# Side-chain swaps in a nanobody against a VapC toxin

The target was a bacterial VapC family toxin from a type II toxin-antitoxin system.

Target sequence: MSSRLLLDTHVALWWFSANPRLNAESLEEIAQSECWLSAASVWEVAIKFKLGKLPITPTAFLVAANVGGFRLLNITPSHTIATADLPVFHSDPFDRLLLAQAKLEKLTLITADNTLLAYGKNVRCL

Starting nanobody, numbered sequentially along the chain: EVQLVESGGGVVQPGGSLRLSCVASRIILNLNAAAWYRQTPGNQRDWLATILARGIIVYADSVKGRFTVSRDNAKNTVYLQMNSLRPEDTALYYCRDIEARYWGQGTLVTVSS

Computed backbone of the complex, before any changes:
Amino acid sequence: MSSRLLLDTHVALWWFSANPRLNAESLEEIAQSECWLSAASVWEVAIKFKLGKLPITPTAFLVAANVGGFRLLNITPSHTIATADLPVFHSDPFDRLLLAQAKLEKLTLITADNTLLAYGKNVRCL
Amino acid sequence: EVQLVESGGGVVQPGGSLRLSCVASRIILNLNAAAWYRQTPGNQRDWLATILARGIIVYADSVKGRFTVSRDNAKNTVYLQMNSLRPEDTALYYCRDIEARYWGQGTLVTVSS
């Protein structure tokens, strides 16, 4: 059964840059899986680009996702409503939205932040 | 920490060409993803282009068609080939790993008749 993954913003950037933080096992898993990126990650990139914290435009991020065969996950009101049901373990609004989306869309959230593991079995840390 | 070093700047007449280089200060670093910027006095740094893995390169509209980014993995170097240079391209040019939070010294390009 093929995995259905939602990559958080940092993991997606690591994939696009071939960052060595992604070991061979992780690279193979992502390459063999149905991978998704949220519009929330595109929004986070837009903010960081404008602030000068990230030298990739949101358009370039989306192009890289498309070339990589990633599917784009839109944000729906149901996703945003579901963030209210999350326990208060973590306050970052982008992470909370990704967590809610992963749960509702039955995706596995792939993150580099091990504090998100507290949210359940649908979260995996690299 | 590792610093990226820019080189290849100089003085050139309008219509001329230059090739800038960006190399990691330590031989073991891999420039899988880097971006080029430029800055004129009194202004913020302008993004020019980003090179990512898997052959993905994206350019700012202002330089598309005139500037080309490439990478030589054997030399751990990223290049910016600048053609059809104009006086408004006069600036201090920087490269940066897309995850780095610091800037190098840059390399000066002057385009004047």

Every structure and every effect on binding described here was computed, not measured.

## Tyrosine for Asn32, leucine for Arg54, aspartate for Ala100

Tyrosine in place of the binder's Asn32, leucine in place of Arg54 and aspartate in place of Ala100 strongly disfavored predicted binding. Asn32 had grazed target Ser17 and Ala18, Arg54 had rested against target Trp15, and Ala100 had lacked a stable partner. The variant could not be placed reliably, leaving the cause unclear, and the starting design remained the incumbent.

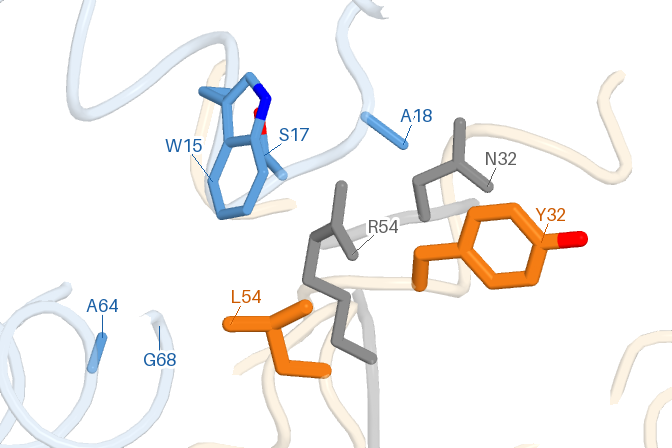
Leucine for Arg54 and tyrosine for Asn32, old side chains gray and new ones orange, with target Trp15, Ser17 and Ala18 in blue. Here and below, any dashes link polar atoms that lie close in one sampled model; the discussion ignores those that don't recur across predictions.

## Asparagine for Leu31, tyrosine for Asn32, serine for Val58

With asparagine in place of Leu31, tyrosine in place of Asn32 and serine in place of Val58, predicted association improved greatly, giving a new incumbent. Asn31 and Tyr32 only brushed target Ser17 and Ala18, and Ser58 touched target Ala60 more lightly than valine had.

Elsewhere, binder Ala33 gained a backbone hydrogen bond to target Ser17. Binder Trp47 and Arg54 reached target Pro55 and Val67 respectively, while Leu52 left target Phe16. The benefit may have come from reseating the binder, though no single swap could be credited.

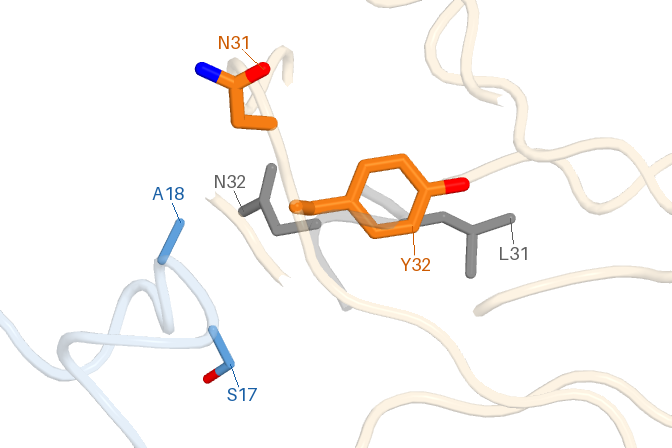
Tyrosine for Asn32 and asparagine for Leu31, with target Ser17 and Ala18.

## Aspartate for Asn31, arginine for Ile98

With aspartate in place of Asn31 and arginine in place of Ile98, the binder was predicted to fall far short of the incumbent. Asn31 had been peripheral, but Ile98 in CDR3 had nestled against target Ser17, Pro55 and Ile56. No dependable complex emerged, perhaps because a long, charged side chain suited that largely nonpolar patch poorly.

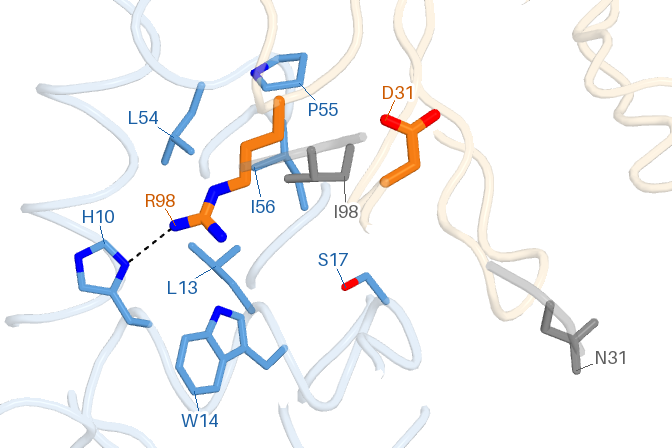
Arginine for Ile98 and aspartate for Asn31, with target Ser17, Pro55 and Ile56.

## Phenylalanine for Leu52, lysine for Arg54, asparagine for Ile56

In the design with phenylalanine in place of Leu52, lysine in place of Arg54 and asparagine in place of Ile56, the modelled interaction was greatly weakened and its geometry uncertain. These CDR2 residues had together covered target Ile56, Val63, Ala64 and Val67. Extra bulk or polarity could have spoiled that hydrophobic fit.

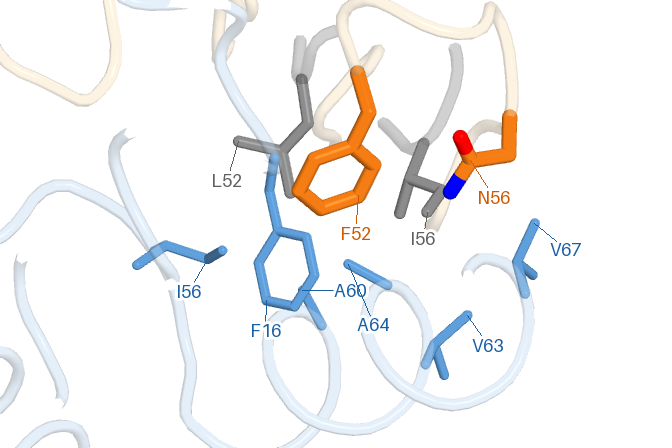
Phenylalanine for Leu52 and asparagine for binder Ile56, with target Ile56, Val63, Ala64 and Val67.

## Leucine for Arg54, valine for Ile98

Leucine in place of Arg54 and valine in place of Ile98 strengthened predicted binding, and both were carried forward. Leu54 kept the contact with target Val67, plausibly suiting it better without a charge. The smaller Val98 retained target Pro55 and Ile56 but gave up Ser17, and binder Ala33 lost its backbone hydrogen bond. The contacts did not reveal which swap helped.

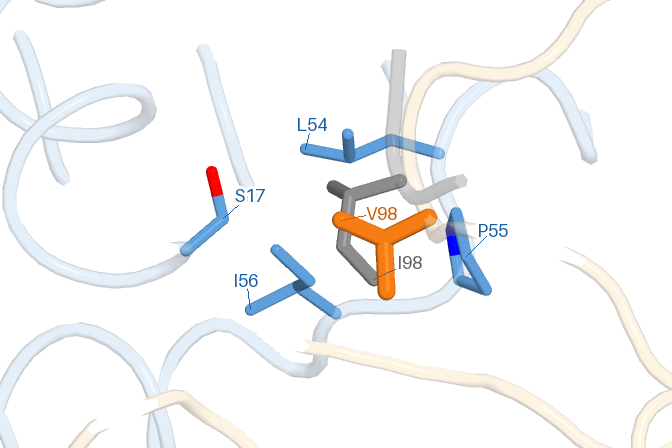
Valine for Ile98, with target Ser17, Pro55 and Ile56.

## Glutamine for Asn31, methionine for Ile56, leucine for Ser58

Predicted engagement waned sharply with glutamine in place of Asn31, methionine in place of Ile56 and leucine in place of Ser58. Of the three, only Ile56 had been firmly seated, against Ala60, Val63, Ala64 and Val67 on a target helix. Losing its branched shape may have mattered, but the new model was too uncertain to tell.

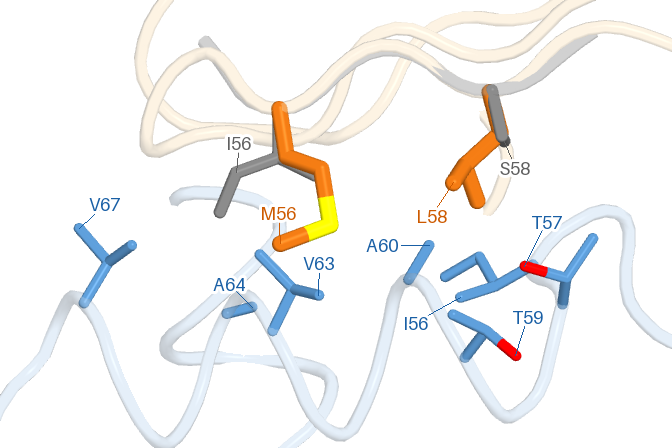
Methionine for Ile56 and leucine for Ser58, laid onto the earlier design's pose, with target Thr57, Ala60, Val63 and Ala64.

## Leucine for Ala33

Leucine in place of Ala33 in CDR1 strongly disfavored predicted binding. The alanine methyl had lain against target Ser17, and the variant found no convincing orientation. A bulky, branched group unable to form hydrogen bonds probably fitted this site poorly.

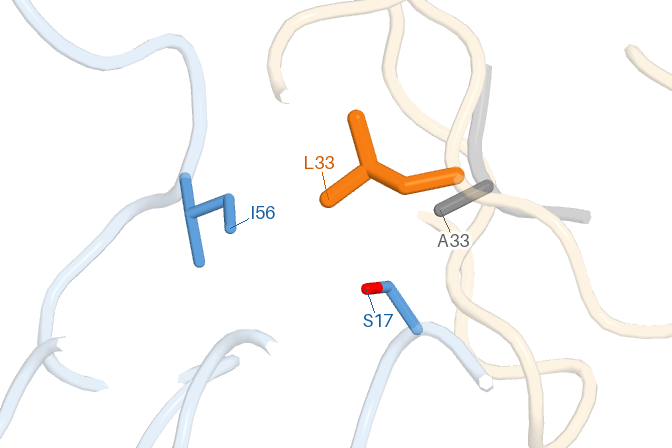
Leucine for Ala33, with target Ser17 and Ile56.

## Serine for Ile56

With serine in place of the binder's Ile56, predicted association deteriorated severely, leaving no trustworthy arrangement. This single swap isolated the position. A short, polar serine presumably could not cover target Ala60, Val63, Ala64 and Val67 as isoleucine had.

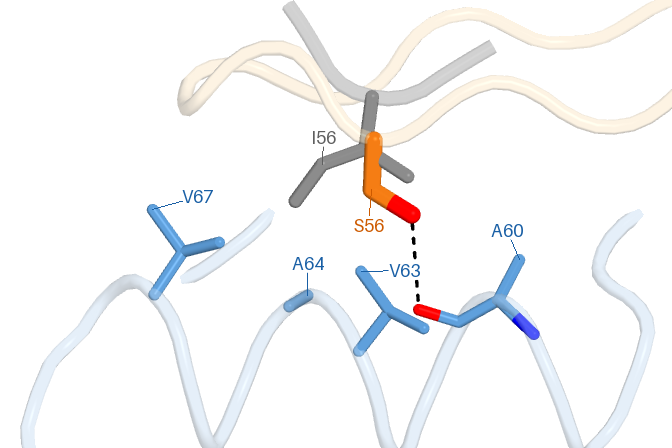
Serine for Ile56, with target Ala60, Val63, Ala64 and Val67.

## Tryptophan for Leu52, aspartate for Val98, threonine for Glu99

A design with tryptophan in place of Leu52, aspartate in place of Val98 and threonine in place of Glu99 greatly underperformed the incumbent in prediction. Leu52 and Val98 had both leaned on target Ile56, while Glu99 had hydrogen-bonded to target Asn19. Crowding, a buried charge and a lost bond were all possible causes, with no reliable structure to separate them.

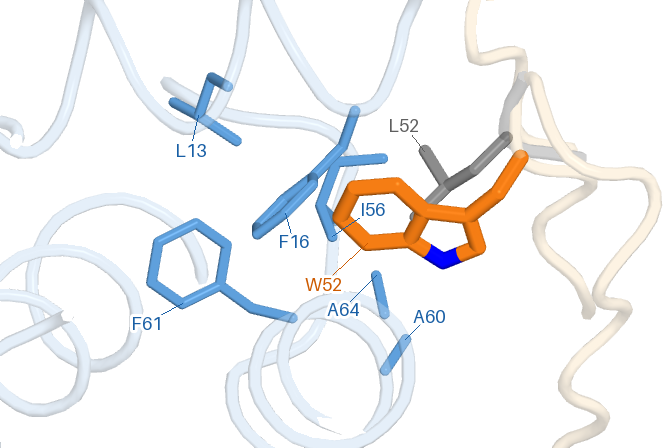
Tryptophan for Leu52, with target Phe16, Ile56 and Ala60.

## Valine for Thr50

With valine in place of Thr50, the modelled interaction was greatly weakened and the binder's placement became doubtful. Thr50 had hydrogen-bonded to the backbone of target Pro55. Valine has nearly the same shape but carries a methyl instead of the hydroxyl, so that bond was probably important.

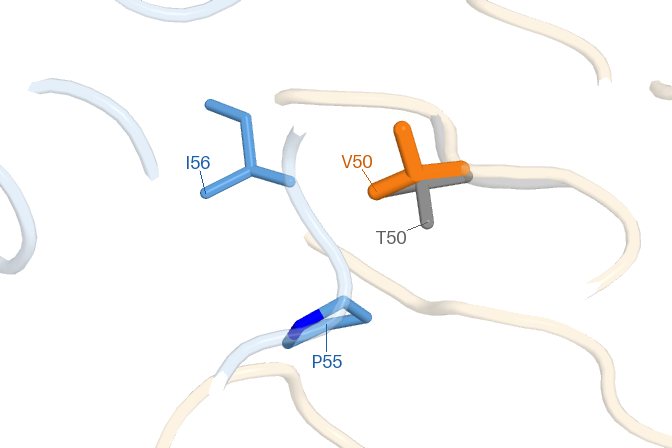
Valine for Thr50, with target Pro55 and Ile56.

## Proline for Ser58

Proline in place of Ser58 sharply weakened predicted binding and yielded no well-defined complex. Serine had merely skimmed target Thr57 and Ala60, so lost contacts explained little. Proline, which restricts the backbone and lacks an amide hydrogen, may have distorted CDR2.

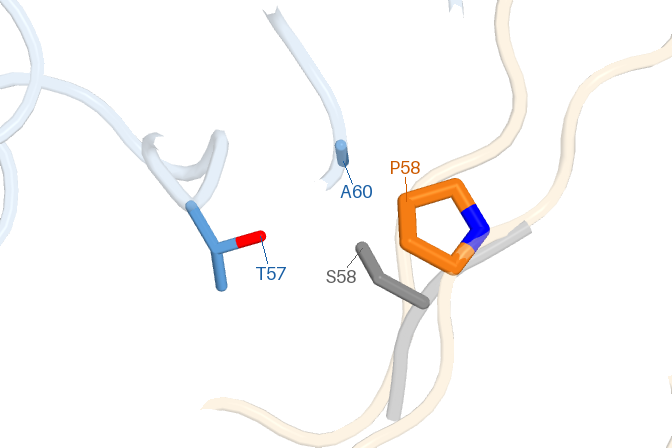
Proline for Ser58, with target Thr57 and Ala60.

## Histidine for Ala33

Predicted engagement intensified with histidine in place of Ala33, and this design became the incumbent. Whereas alanine had met only target Ser17, histidine also lay against Leu13 and Phe16 and hydrogen-bonded to the Leu13 backbone. A flat ring able to satisfy a backbone group could explain why histidine helped where leucine had hurt.

Binder Asn30 gained a hydrogen bond to the target's Ser17 backbone and contact with Ala18, and binder Leu54 reached target Phe16. In exchange, Trp47 left target Thr57, while Ala53 lost target Ala18 and its backbone bond to Phe16.

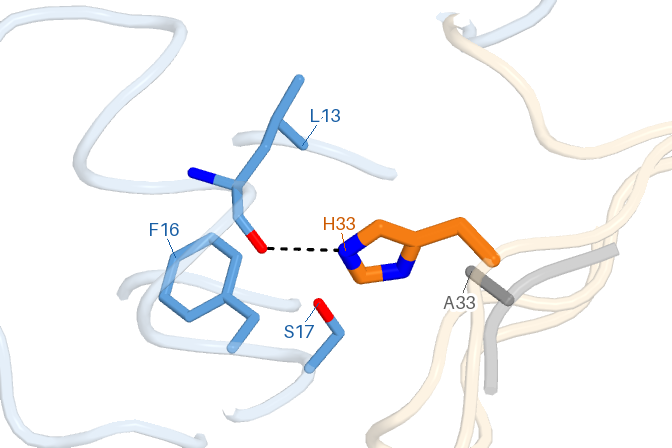
Histidine for Ala33, with target Leu13, Phe16 and Ser17.

## Glutamate for Ser58

Glutamate in place of Ser58 disfavored predicted binding. It made fuller contact with target Thr57 and Ala60 than serine had, but neither offered a countercharge. The cost of stripping water from the carboxylate may have outweighed the added packing.

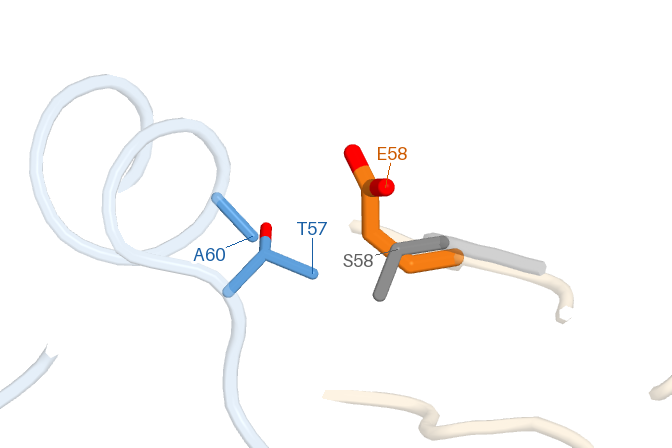
Glutamate for Ser58, with target Thr57 and Ala60.

## Methionine for Leu52, leucine for Ile56

With methionine in place of Leu52 and leucine in place of Ile56, predicted association deteriorated steeply, and no credible binding mode remained. Leu52 had fitted against target Ile56 and Ala60, and binder Ile56 against target Ala60, Val63 and Ala64. Both swaps preserved hydrophobicity, suggesting that shape also mattered at one or both sites.

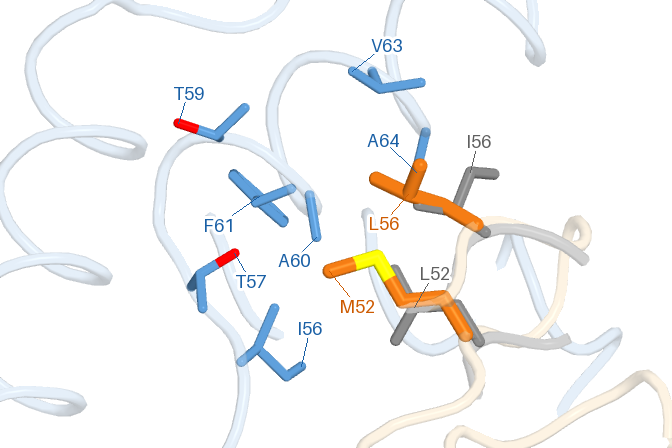
Leucine for binder Ile56 and methionine for Leu52, laid onto the earlier design's pose, with target Ile56, Ala60, Val63 and Ala64.

## Asparagine for Ala53, leucine for Ser58

With asparagine in place of Ala53 and leucine in place of Ser58, the binder was predicted to trail the incumbent by a wide margin. Ala53 had sat against target Ser17, and Ser58 at the fringe by target Thr57 and Ala60. Either larger side chain might have crowded the interface, although the variant's position was unresolved.

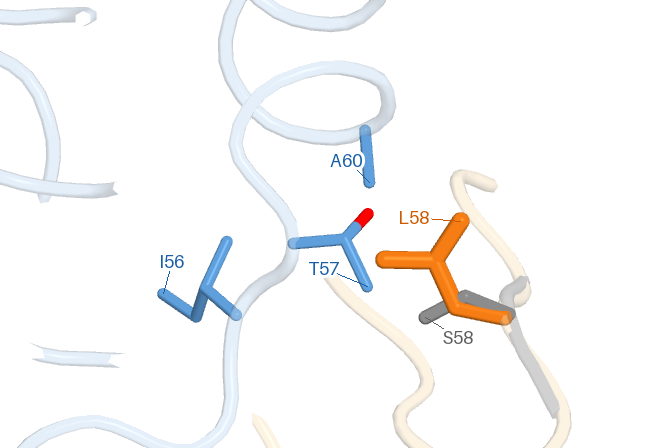
Leucine for Ser58, laid onto the earlier design's pose, with target Ile56, Thr57 and Ala60.

## Isoleucine for Val98, leucine for Glu99

In the design with isoleucine in place of Val98 and leucine in place of Glu99, the computed interaction was greatly weakened. Ile98 kept target Pro55 but traded target Ile56 for Leu13. Glu99 had hydrogen-bonded to target His10 and Trp14, whereas leucine simply rested against His10 and Leu13. Binder Asn30 also lost its bond to target Ser17. Since earlier incumbents had tolerated Ile98, the missing hydrogen bonds seemed the likelier cause.

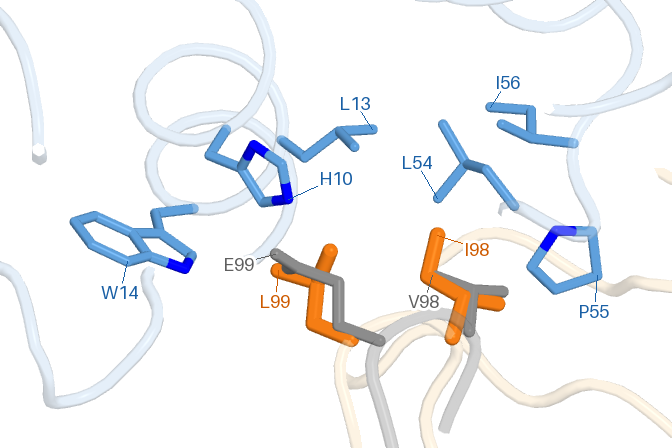
Leucine for Glu99 and isoleucine for Val98, with target His10, Leu13, Trp14 and Pro55.

## Threonine for His33, arginine for Ser58, asparagine for Glu99

Threonine in place of His33, arginine in place of Ser58 and asparagine in place of Glu99 severely weakened predicted binding. The swaps shortened the hydrogen-bonding partners of target Leu13, His10 and Trp14 and put a large charged group at a lightly touching position. Any could have contributed, as the complex was not modelled with confidence.

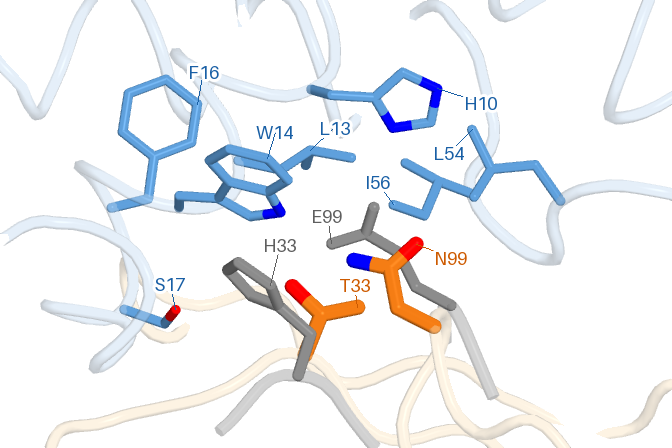
Asparagine for Glu99 and threonine for His33, laid onto the earlier design's pose, with target His10, Leu13, Trp14 and Phe16.

## What the predictions favored

The best design carried Asn31, Tyr32, His33, Leu54, Ser58 and Val98. Its interface was confidently modelled, and its predicted binding far surpassed that of the starting nanobody.

Final sequence: EVQLVESGGGVVQPGGSLRLSCVASRIILNNYHAAWYRQTPGNQRDWLATILALGIISYADSVKGRFTVSRDNAKNTVYLQMNSLRPEDTALYYCRDVEARYWGQGTLVTVSS

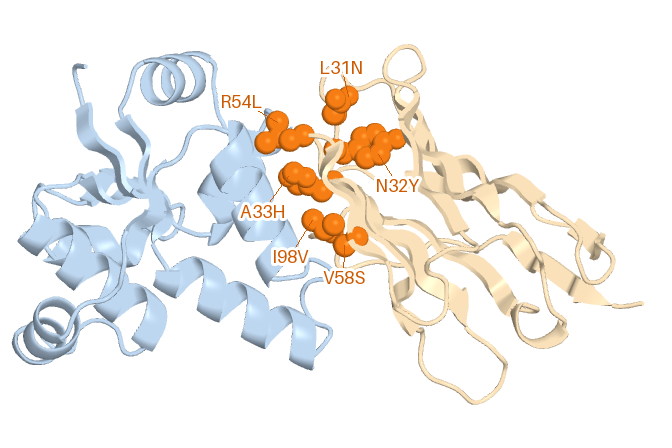
The final complex, with the target pale blue, the binder pale orange and side chains differing from the start as orange spheres.

The predictions favored closely fitting aliphatic side chains over the target's nonpolar surface. Binder Leu52 and Val98 flanked target Ile56, binder Leu54 met target Phe16 and Ala64, and binder Ile56 covered target Ala60, Val63 and Ala64. The binder's Ala35, Tyr37 and Trp47, never varied, gathered around target Pro55.

Polar groups were favored where they had partners: Thr50 and His33 for the target backbone at Pro55 and Leu13, supported by Asn30 at Ser17, and probably Glu99 for target His10 and Trp14. Position 58 fared best in designs with a small serine.

Single swaps argued against leucine at 33, valine at 50, serine at 56, and proline or glutamate at 58. Combined swaps cautioned, less certainly, against charge at 98, extra bulk at 52 or 53, reshaping Ile56 and replacing Glu99.